Q: Which surface of the target does this binder cover?

A: The target is the ferredoxin component of a benzene 1,2-dioxygenase system from Leptospiraceae. The binder covers a patch made mostly of loops, rich in acidic side chains and carrying histidines, with a tyrosine flanked by arginines to one side. All structures here are generated by a model, and the effects on binding are predicted from them, not measured.

Q: Here is the target sequence: MSFRKLAKLSEIENGKVKVIETRYNRIGITSLDGNIYAFEDVCTHDGEAISEGELCGDVITCPRHEAQFSIKTGKALCMPAVENLPVYPVRIVDDSVEVDLED

And here is the starting design, an 87-residue minibinder: MNIKKMTIEEIAELAKRQAEDKSLPPLTMMQAFRLIRAAIKKAPDNKELELEIARRLIASALRQLPESERRDIGERQIEYARRMIEN

The two are predicted to dock like this:
């Protein structure tokens, strides 16, 4: 278990994705219906950012190849043989958003 | 494939096969980076080998993309891997 502070809670806007890069990851963090979710900001096919794609409810759509993923579960929703998007546990400690990047 | 149990030699051999044998199914970029991160963790003092592995795995993953996208995406992904290796 390796929780790290990646953002202040005040930086997370509902329906928008905040992106944080660490040594090994690019992490997208968003608020949806009062809950905070964290996912790998990488389209599984090309490795490019997915955070600029359309977020509709809990579904994010890659802007280049239209792959779709649940940001809650990481599940690939529409493309054959598409690898699931990594999602990460989140906790709120005081006013900080902490994400478990345990690998 | 259980990446955590792979040795650095096994990762390097996989990368070589992926780069040289176009009949093998190409990796996704996500799979490529899981292997790259594993190589960095398993051989942290051999940055030349890590970069060689990274270039090979990214080349495999680029084969899944349209030819017109491969140069630009490839350059960005190699630079991302380089930052990860050098950090």
């Amino acid at each position: 278990m390796s929780f790290r502070k990646l953002a202040k809670l005040s930086e997370i806007e509902n329906g928008k994705v905040k992106v944080i890069e660490t040594r090994y990851n690019r992490i997208g963090i968003t608020s949806l219906d009062g809950n905070i979710y964290a996912f790998e900001d990488v389209c599984t096919h090309d490795g490019e950012a997915i955070s600029e794609g359309e977020l509709c409810g809990d579904v994010i759509t890659c802007p280049r190849h239209e792959a779709q993923f649940s940001i809650k579960t990481g599940k690939a929703l529409c493309m054959p043989a598409v690898e699931n998007l990594p999602v990460y546990p989140v906790r709120i400690v005081d006013d900080s958003v902490e994400v478990d990047l345990e690998d | 494939m259980n990446i955590k149990k792979m040795t650095i030699e096994e990762i390097a051999e996989l990368a070589k096969r992926q780069a040289e044998d176009k009949s093998l199914p190409p990796l996704t970029m996500m799979q490529a980076f899981r292997l790259i991160r594993a190589a960095i963790k398993k051989a942290p003092d051999n940055k030349e080998l890590e970069l060689e592995i990274a270039r090979r795995l990214i080349a495999s993953a680029l084969r899944q993309l349209p030819e017109s996208e491969r140069r630009d995406i490839g350059e960005r992904q190699i630079e991302y891997a380089r930052r990860m290796i050098e950090n």

How do they meet?

A: Binder M29 and M30, in helix 2, lie along the target loop from V42 to G47, while binder T28 hydrogen-bonds to target E83. Further along that helix, R37, I40 and K41 gather around target Y24. From binder helix 4, I73, R76 and Q77 meet target D46 to E48.

Q: Does mutating the binder with M29T/L65V/Q77R make it weaker?

A: Yes, much weaker by prediction. Originally, binder M29 and L65 rest against target D46, and binder Q77 hydrogen-bonds to target E48 and the G47 backbone. The variant cannot be placed reliably, so its new contacts are unknown. The starting design remains the current lead.

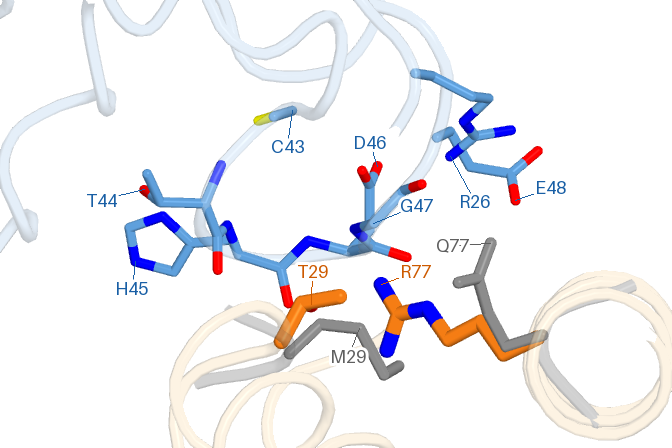
M29T/Q77R is laid onto the earlier pose near target H45, D46, G47 and E48, with old side chains gray, new ones orange and target residues blue. The close-ups each come from a single predicted structure, whose polar contacts are dashed; the description keeps to bonds found in a majority of the models.

Q: Would you expect just M29T/Q77R to loosen the hold?

A: Yes, the predicted hold loosens greatly, again without a dependable pose. Keeping binder L65 does not rescue the pair, but their separate effects along the target's H45 to E48 stretch cannot be told apart.

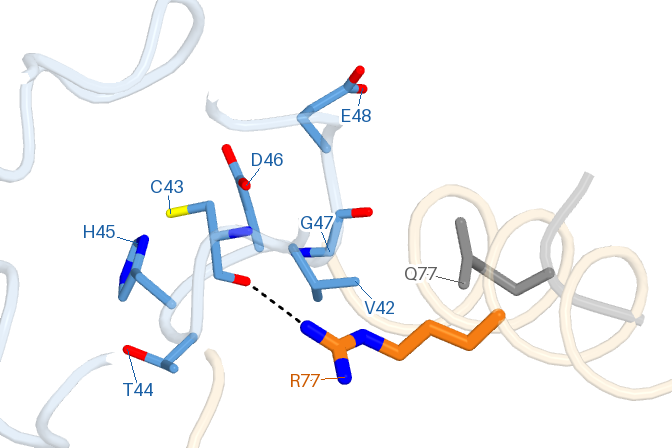
Q77R is shown with the target loop from V42 to E48.

Q: True or false: K4M/M30L/Q77M would outperform the current lead.

A: False, it is predicted to fall far short. Binder K4 has no lasting contact, but M30 nestles against target V42, T44 and P86. Leucine changes that shape, and methionine at 77 lacks glutamine's hydrogen-bonding amide. Either might matter, though the new pose is too uncertain to tell.

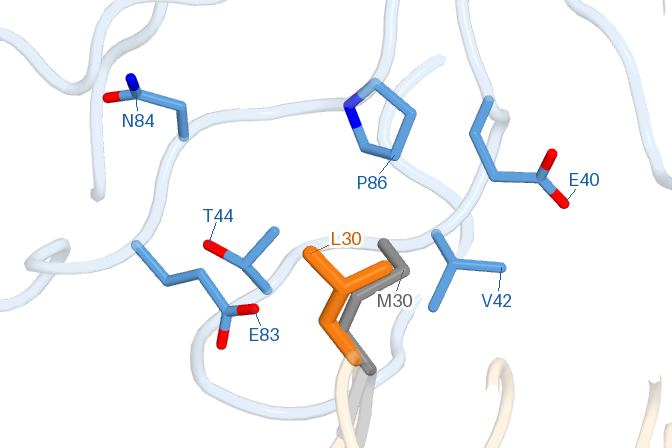
M30L is shown near target V42, T44, E83 and P86.

Q: Is Q77M/N87K a weaker binder?

A: Yes, far weaker in the model, which finds no trustworthy placement. Lysine replaces binder N87 beside target R23, where it could be repelled. This variant shares Q77M with the previous one, hinting that a polar group is useful facing target G47 and E48.

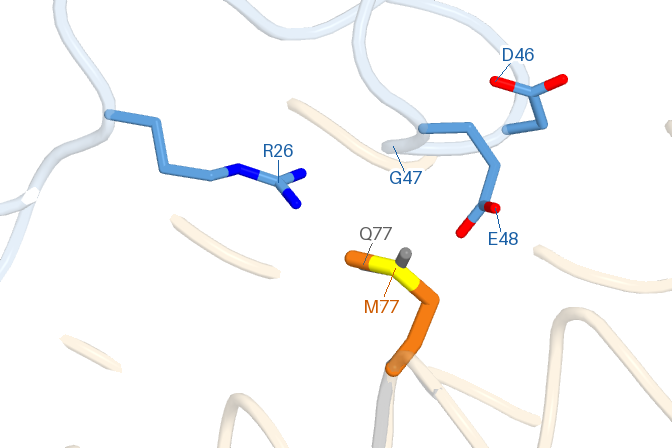
Q77M is laid onto the earlier pose beside target R26, D46, G47 and E48.

Q: Would I40V/Q77R/Y80R loosen the binder's grip?

A: No, it is predicted to tighten it, and this becomes the current lead. Binder V40 still touches target Y24. Binder R77 keeps the hydrogen bond to the target's G47 backbone and forms a salt bridge with E48. Where binder Y80 only grazes the surface, R80 pairs with target E21 and hydrogen-bonds to the T22 and R23 backbone. Both arginines approach the positive target R26, but their acidic partners plausibly outweigh that cost.

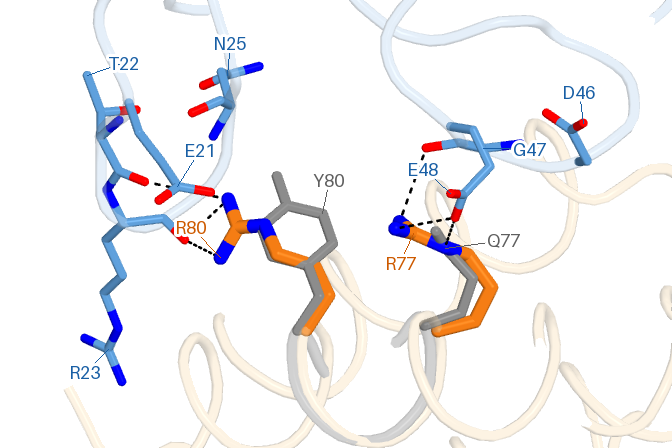
Y80R and Q77R are shown with target E21, T22, R23, G47 and E48.

Q: True or false: M29V/K41A/R83Q would beat the current lead.

A: False, its computed binding is far poorer. In the lead, binder M29 covers target D46 and G47, binder K41 leans on target Y24, and binder R83 pairs with target E21. Shorter, uncharged replacements could forfeit these contacts, but there is no reliable pose to confirm it.

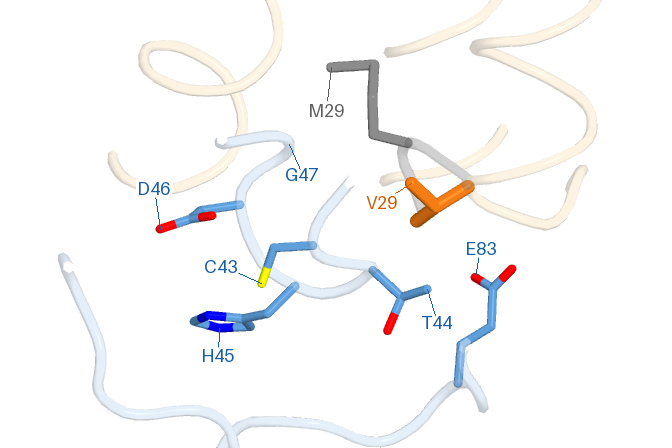
M29V is shown beside target C43 to G47 and E83.

Q: Can you tell me whether M29T/Q64I weakens binding?

A: It does, sharply, in the prediction. Binder Q64 has no consistent partner to lose, whereas M29 lies over target D46 and G47. That casts suspicion on the threonine in this setting, but the variant's placement is too doubtful to settle it.

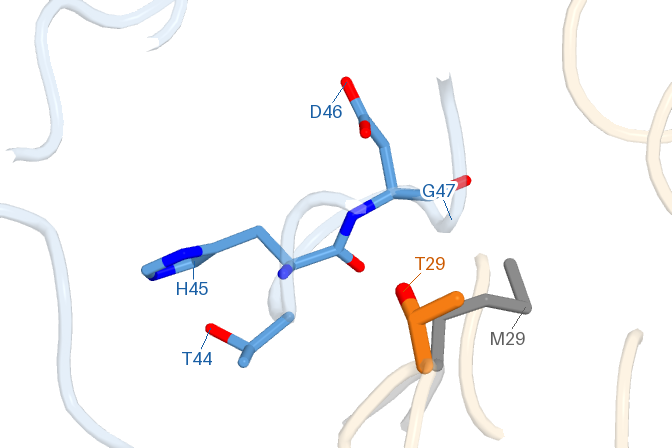
M29T is laid onto the earlier pose by target T44, H45, D46 and G47.

Q: Would you expect F33I/Q64I to loosen the hold?

A: No, the modelled hold becomes much tighter, making this the current lead. Neither original residue touches the target consistently. Now binder I64 sits against target H45, and binder I33 skims target V42 and G47. Binder R37 also gains contact with target N25 and a salt bridge to E40. Covering the histidine ring with a nonpolar side chain may help, though neither mutation can take sole credit.

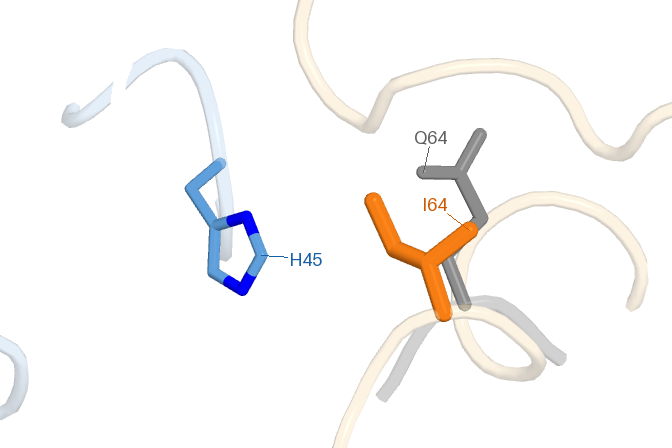
Q64I is shown next to target H45.

Q: True or false: E69Y/R80Q would outperform the current lead.

A: False, it is expected to underperform badly. Binder E69 hydrogen-bonds to target H65, and binder R80 engages target E21, T22 and R23, but neither replacement finds a steady partner. The salt bridge from binder R83 to target E21 also goes. Losing these polar anchors probably explains the drop.

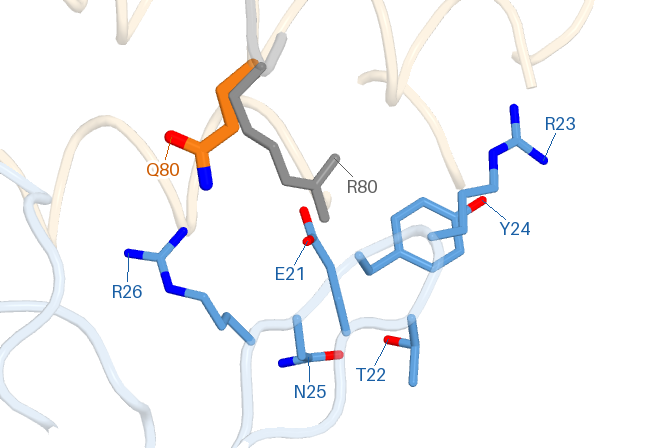
R80Q is shown with the target stretch from E21 to R26.

Q: Does M29T/L65V/E69D make a weaker binder?

A: Not weaker; predicted to be stronger, in fact, so it becomes the current lead. Binder T29 trades methionine's contacts with target D46 and G47 for a hydrogen bond to the T44 backbone. Binder M30 leaves target V42 and T44, and the backbones of both binder residues bond to target E83. The shorter binder V65 still meets target H45 and D46. Binder D69 keeps the bond to target H65 without crowding the negative D46, which may ease repulsion. Since M29T also appears in earlier losing variants, its value seems to depend on its company.

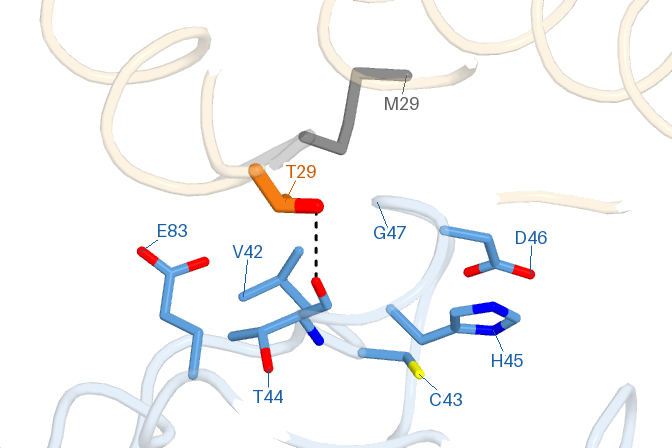
M29T is shown with target T44, D46, G47 and E83.

Q: Would K41L/D69E slacken the grip?

A: Yes, greatly, according to the model, and the pose shifts. Binder L41 touches target R23 and Y24 but cannot make lysine's hydrogen bond to the D103 backbone. The longer binder E69 bonds to target H45 instead of H65, and binder T28 loses target E83. Either mutation could be pulling the binder out of register.

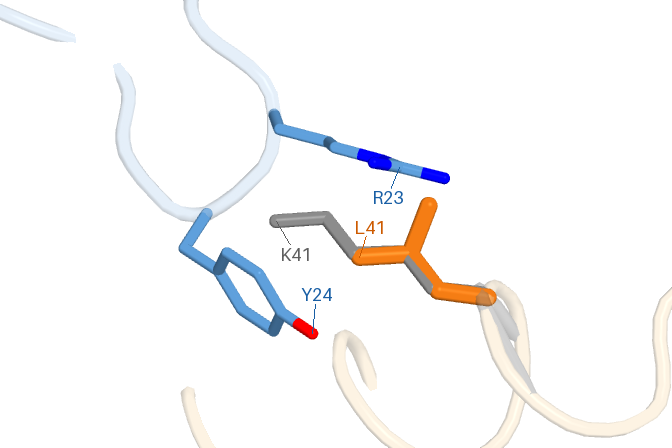
K41L is shown by target R23 and Y24, with the old binder laid onto the new pose.

Q: True or false: T29M/R80Y would bind better than the current lead.

A: False, predicted binding is far worse. Binder M29 and M30 regain their starting contacts, at the expense of backbone bonds to target E83. Binder R80, which in this lead lies against target R26, gives way to a tyrosine bonded to the target's N25 backbone. Binder V65 also loses target H45. The original residues apparently no longer suit the altered interface, at least together.

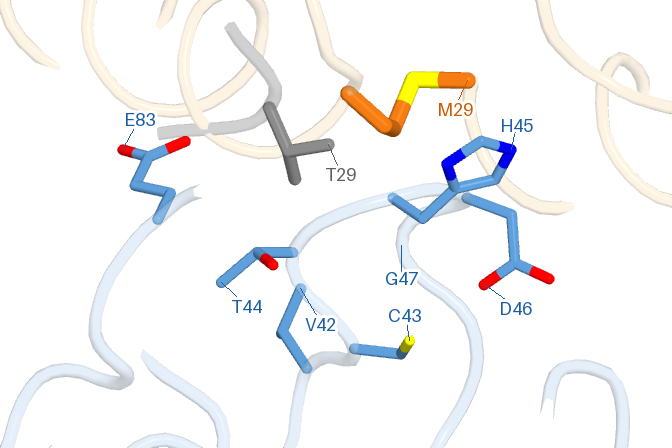
T29M is shown along target V42 to G47, with E83.

Q: Is binding weaker with T29Y/R37V/V65L?

A: Yes, it is computed to be much weaker. Binder Y29 rests on target V42 and G47, without threonine's bonds to T44 and E83. Binder V37 still touches target Y24 but cannot form a salt bridge with E40. Binder L65 leaves the surface, and its neighbors I64 and P66 lose target H45 and H65. The damage looks widespread.

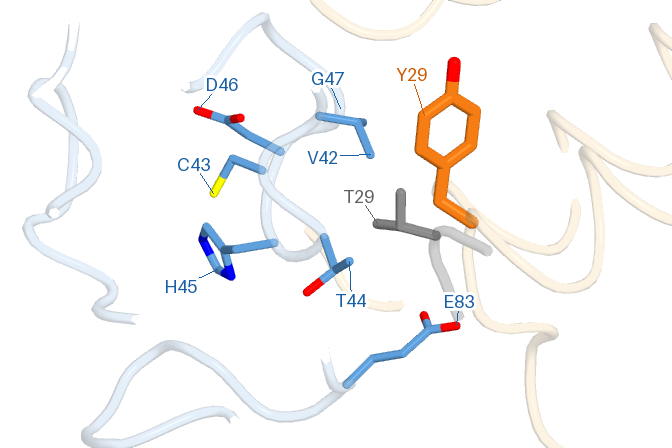
T29Y is shown near target V42, T44, G47 and E83.

Q: Would you expect R37K/I64L to loosen the hold?

A: Yes, the predicted hold loosens. Binder K37 stays against target Y24 but lacks arginine's bond to that backbone and its salt bridge to target E40. Binder L64 meets target H45 through a backbone hydrogen bond in place of packing. Although binder T29 and M30 gain contacts, preserving charge and greasiness seems insufficient when reach and shape change.

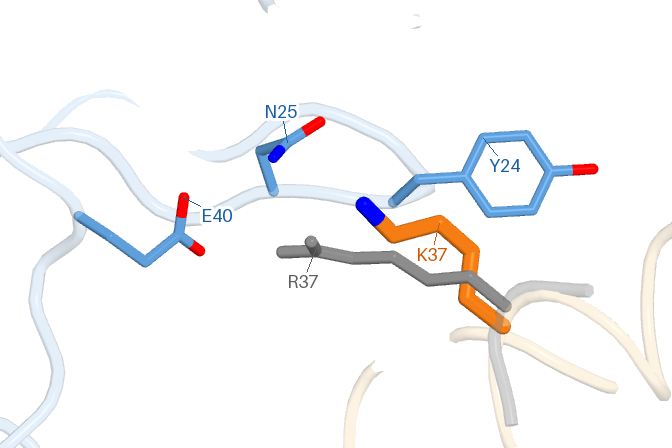
R37K is shown with target Y24, N25 and E40.

Q: True or false: T28R/R77M would outdo the current lead.

A: False, the model puts it far behind. Binder R28 touches target E83 but loses threonine's hydrogen bond, and no salt bridge replaces it. In the lead, binder R77 bonds to the target's D46 backbone, whereas M77 makes no lasting contact. New salt bridges from binder D69 and D72 to target R64 apparently cannot compensate.

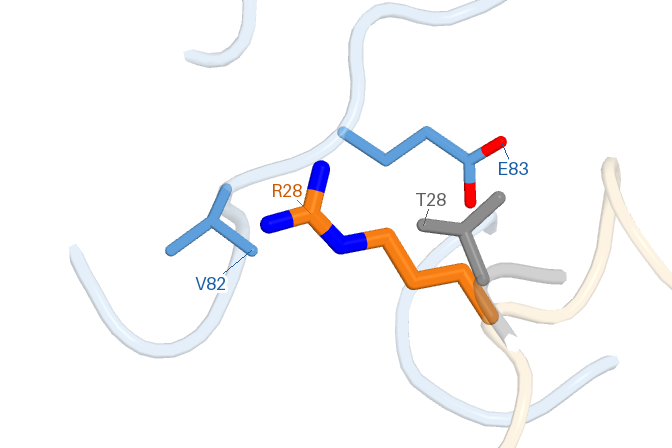
T28R is shown beside target V82 and E83.

Q: Does L62V/N87R weaken the binder?

A: Yes, it is predicted to be weaker. Binder L62 reaches target D46, and the shorter valine does not. Binder R87 adds hydrogen bonds to the target's T22 and R23 backbone but brings positive charge close to R23, while binder R83 loses its salt bridge with target E21. These costs may outweigh the new bonds.

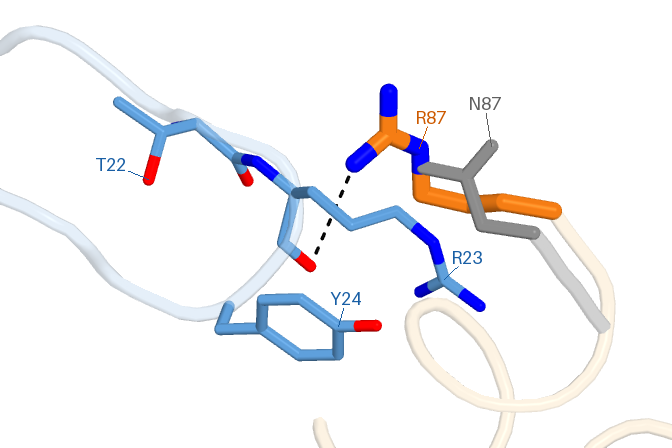
N87R is shown with target T22, R23 and Y24.

Q: Would T29F/V40F/E50Q loosen the grip?

A: Yes, the expected grip is much looser. Binder F29 lies on target D46 and G47 without threonine's hydrogen bonds, and binder F40, despite its size, only brushes target Y24. Binder position 50 stays clear of the interface. As in the T29Y variant, binder residues 64 to 66 lose the target histidines, suggesting that a ring at 29 displaces them.

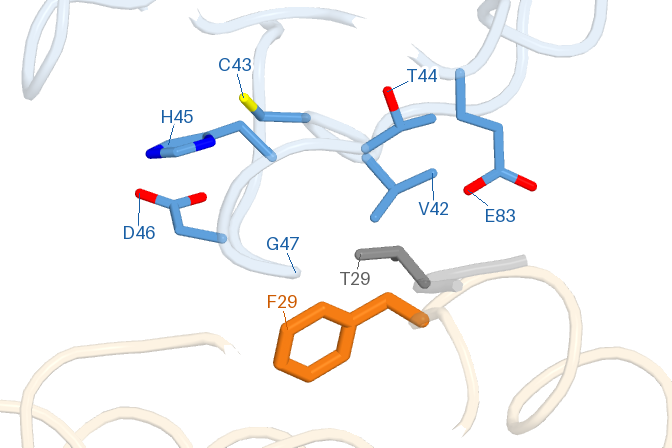
T29F is shown near target T44, D46, G47 and E83.

Q: True or false: K41E/P66K/R77T would outperform the current lead.

A: False, it is predicted to do far worse, with no credible pose. In the lead, binder K41 meets target Y24 and D103, binder P66 meets target H65, and binder R77 meets target D46 and G47. Reversing the charge at 41 and removing it at 77 could suit this acidic surface poorly, and losing proline may relax the binder's loop.

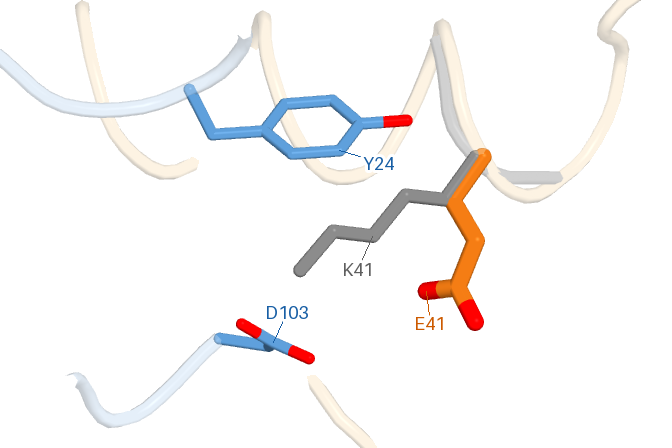
K41E is laid onto the earlier pose near target Y24 and D103.

Q: Which design comes out best overall?

A: The one combining I40V/Q77R/Y80R, F33I/Q64I and M29T/L65V/E69D. It is predicted to bind far better than the start, with a confidently modelled interface.

Its sequence is: MNIKKMTIEEIAELAKRQAEDKSLPPLTTMQAIRLIRAAVKKAPDNKELELEIARRLIASALRIVPESDRRDIGERRIERARRMIEN

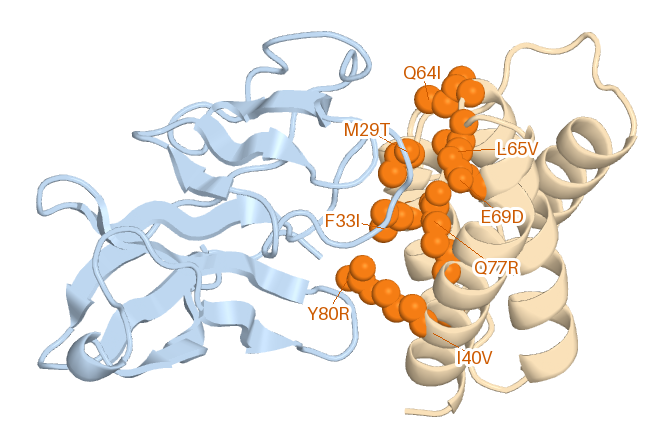
The whole final complex shows the target in pale blue and the binder in pale orange, with side chains that differ from the start as orange spheres.

Q: What does this target want from a binder?

A: The mutations come in groups, so preferences at single positions are inferences. Facing target T44 and E83, the predictions favor small hydrogen-bonding threonines at binder 28 and 29, followed by M30, though T29 succeeds only alongside V65 and D69. Over target H45, D46 and H65, they favor nonpolar binder L62, I64, V65 and P66, with a short acid at 69.

Around the target's D46 to E48 stretch, they favor binder I73 and long, hydrogen-bonding arginines at 76 and 77. Target Y24 is best surrounded by binder R37, V40, K41 and M84, while binder R37 and R83 form salt bridges with target E40 and E21. Arginine is also favored at binder 80, although its final position beside target R26 does not explain why.

The predictions disfavor variants with aromatic rings at binder 29, methionine or threonine at 77, shorter side chains at 37, 41 or 62, or positive charge at 87 beside target R23.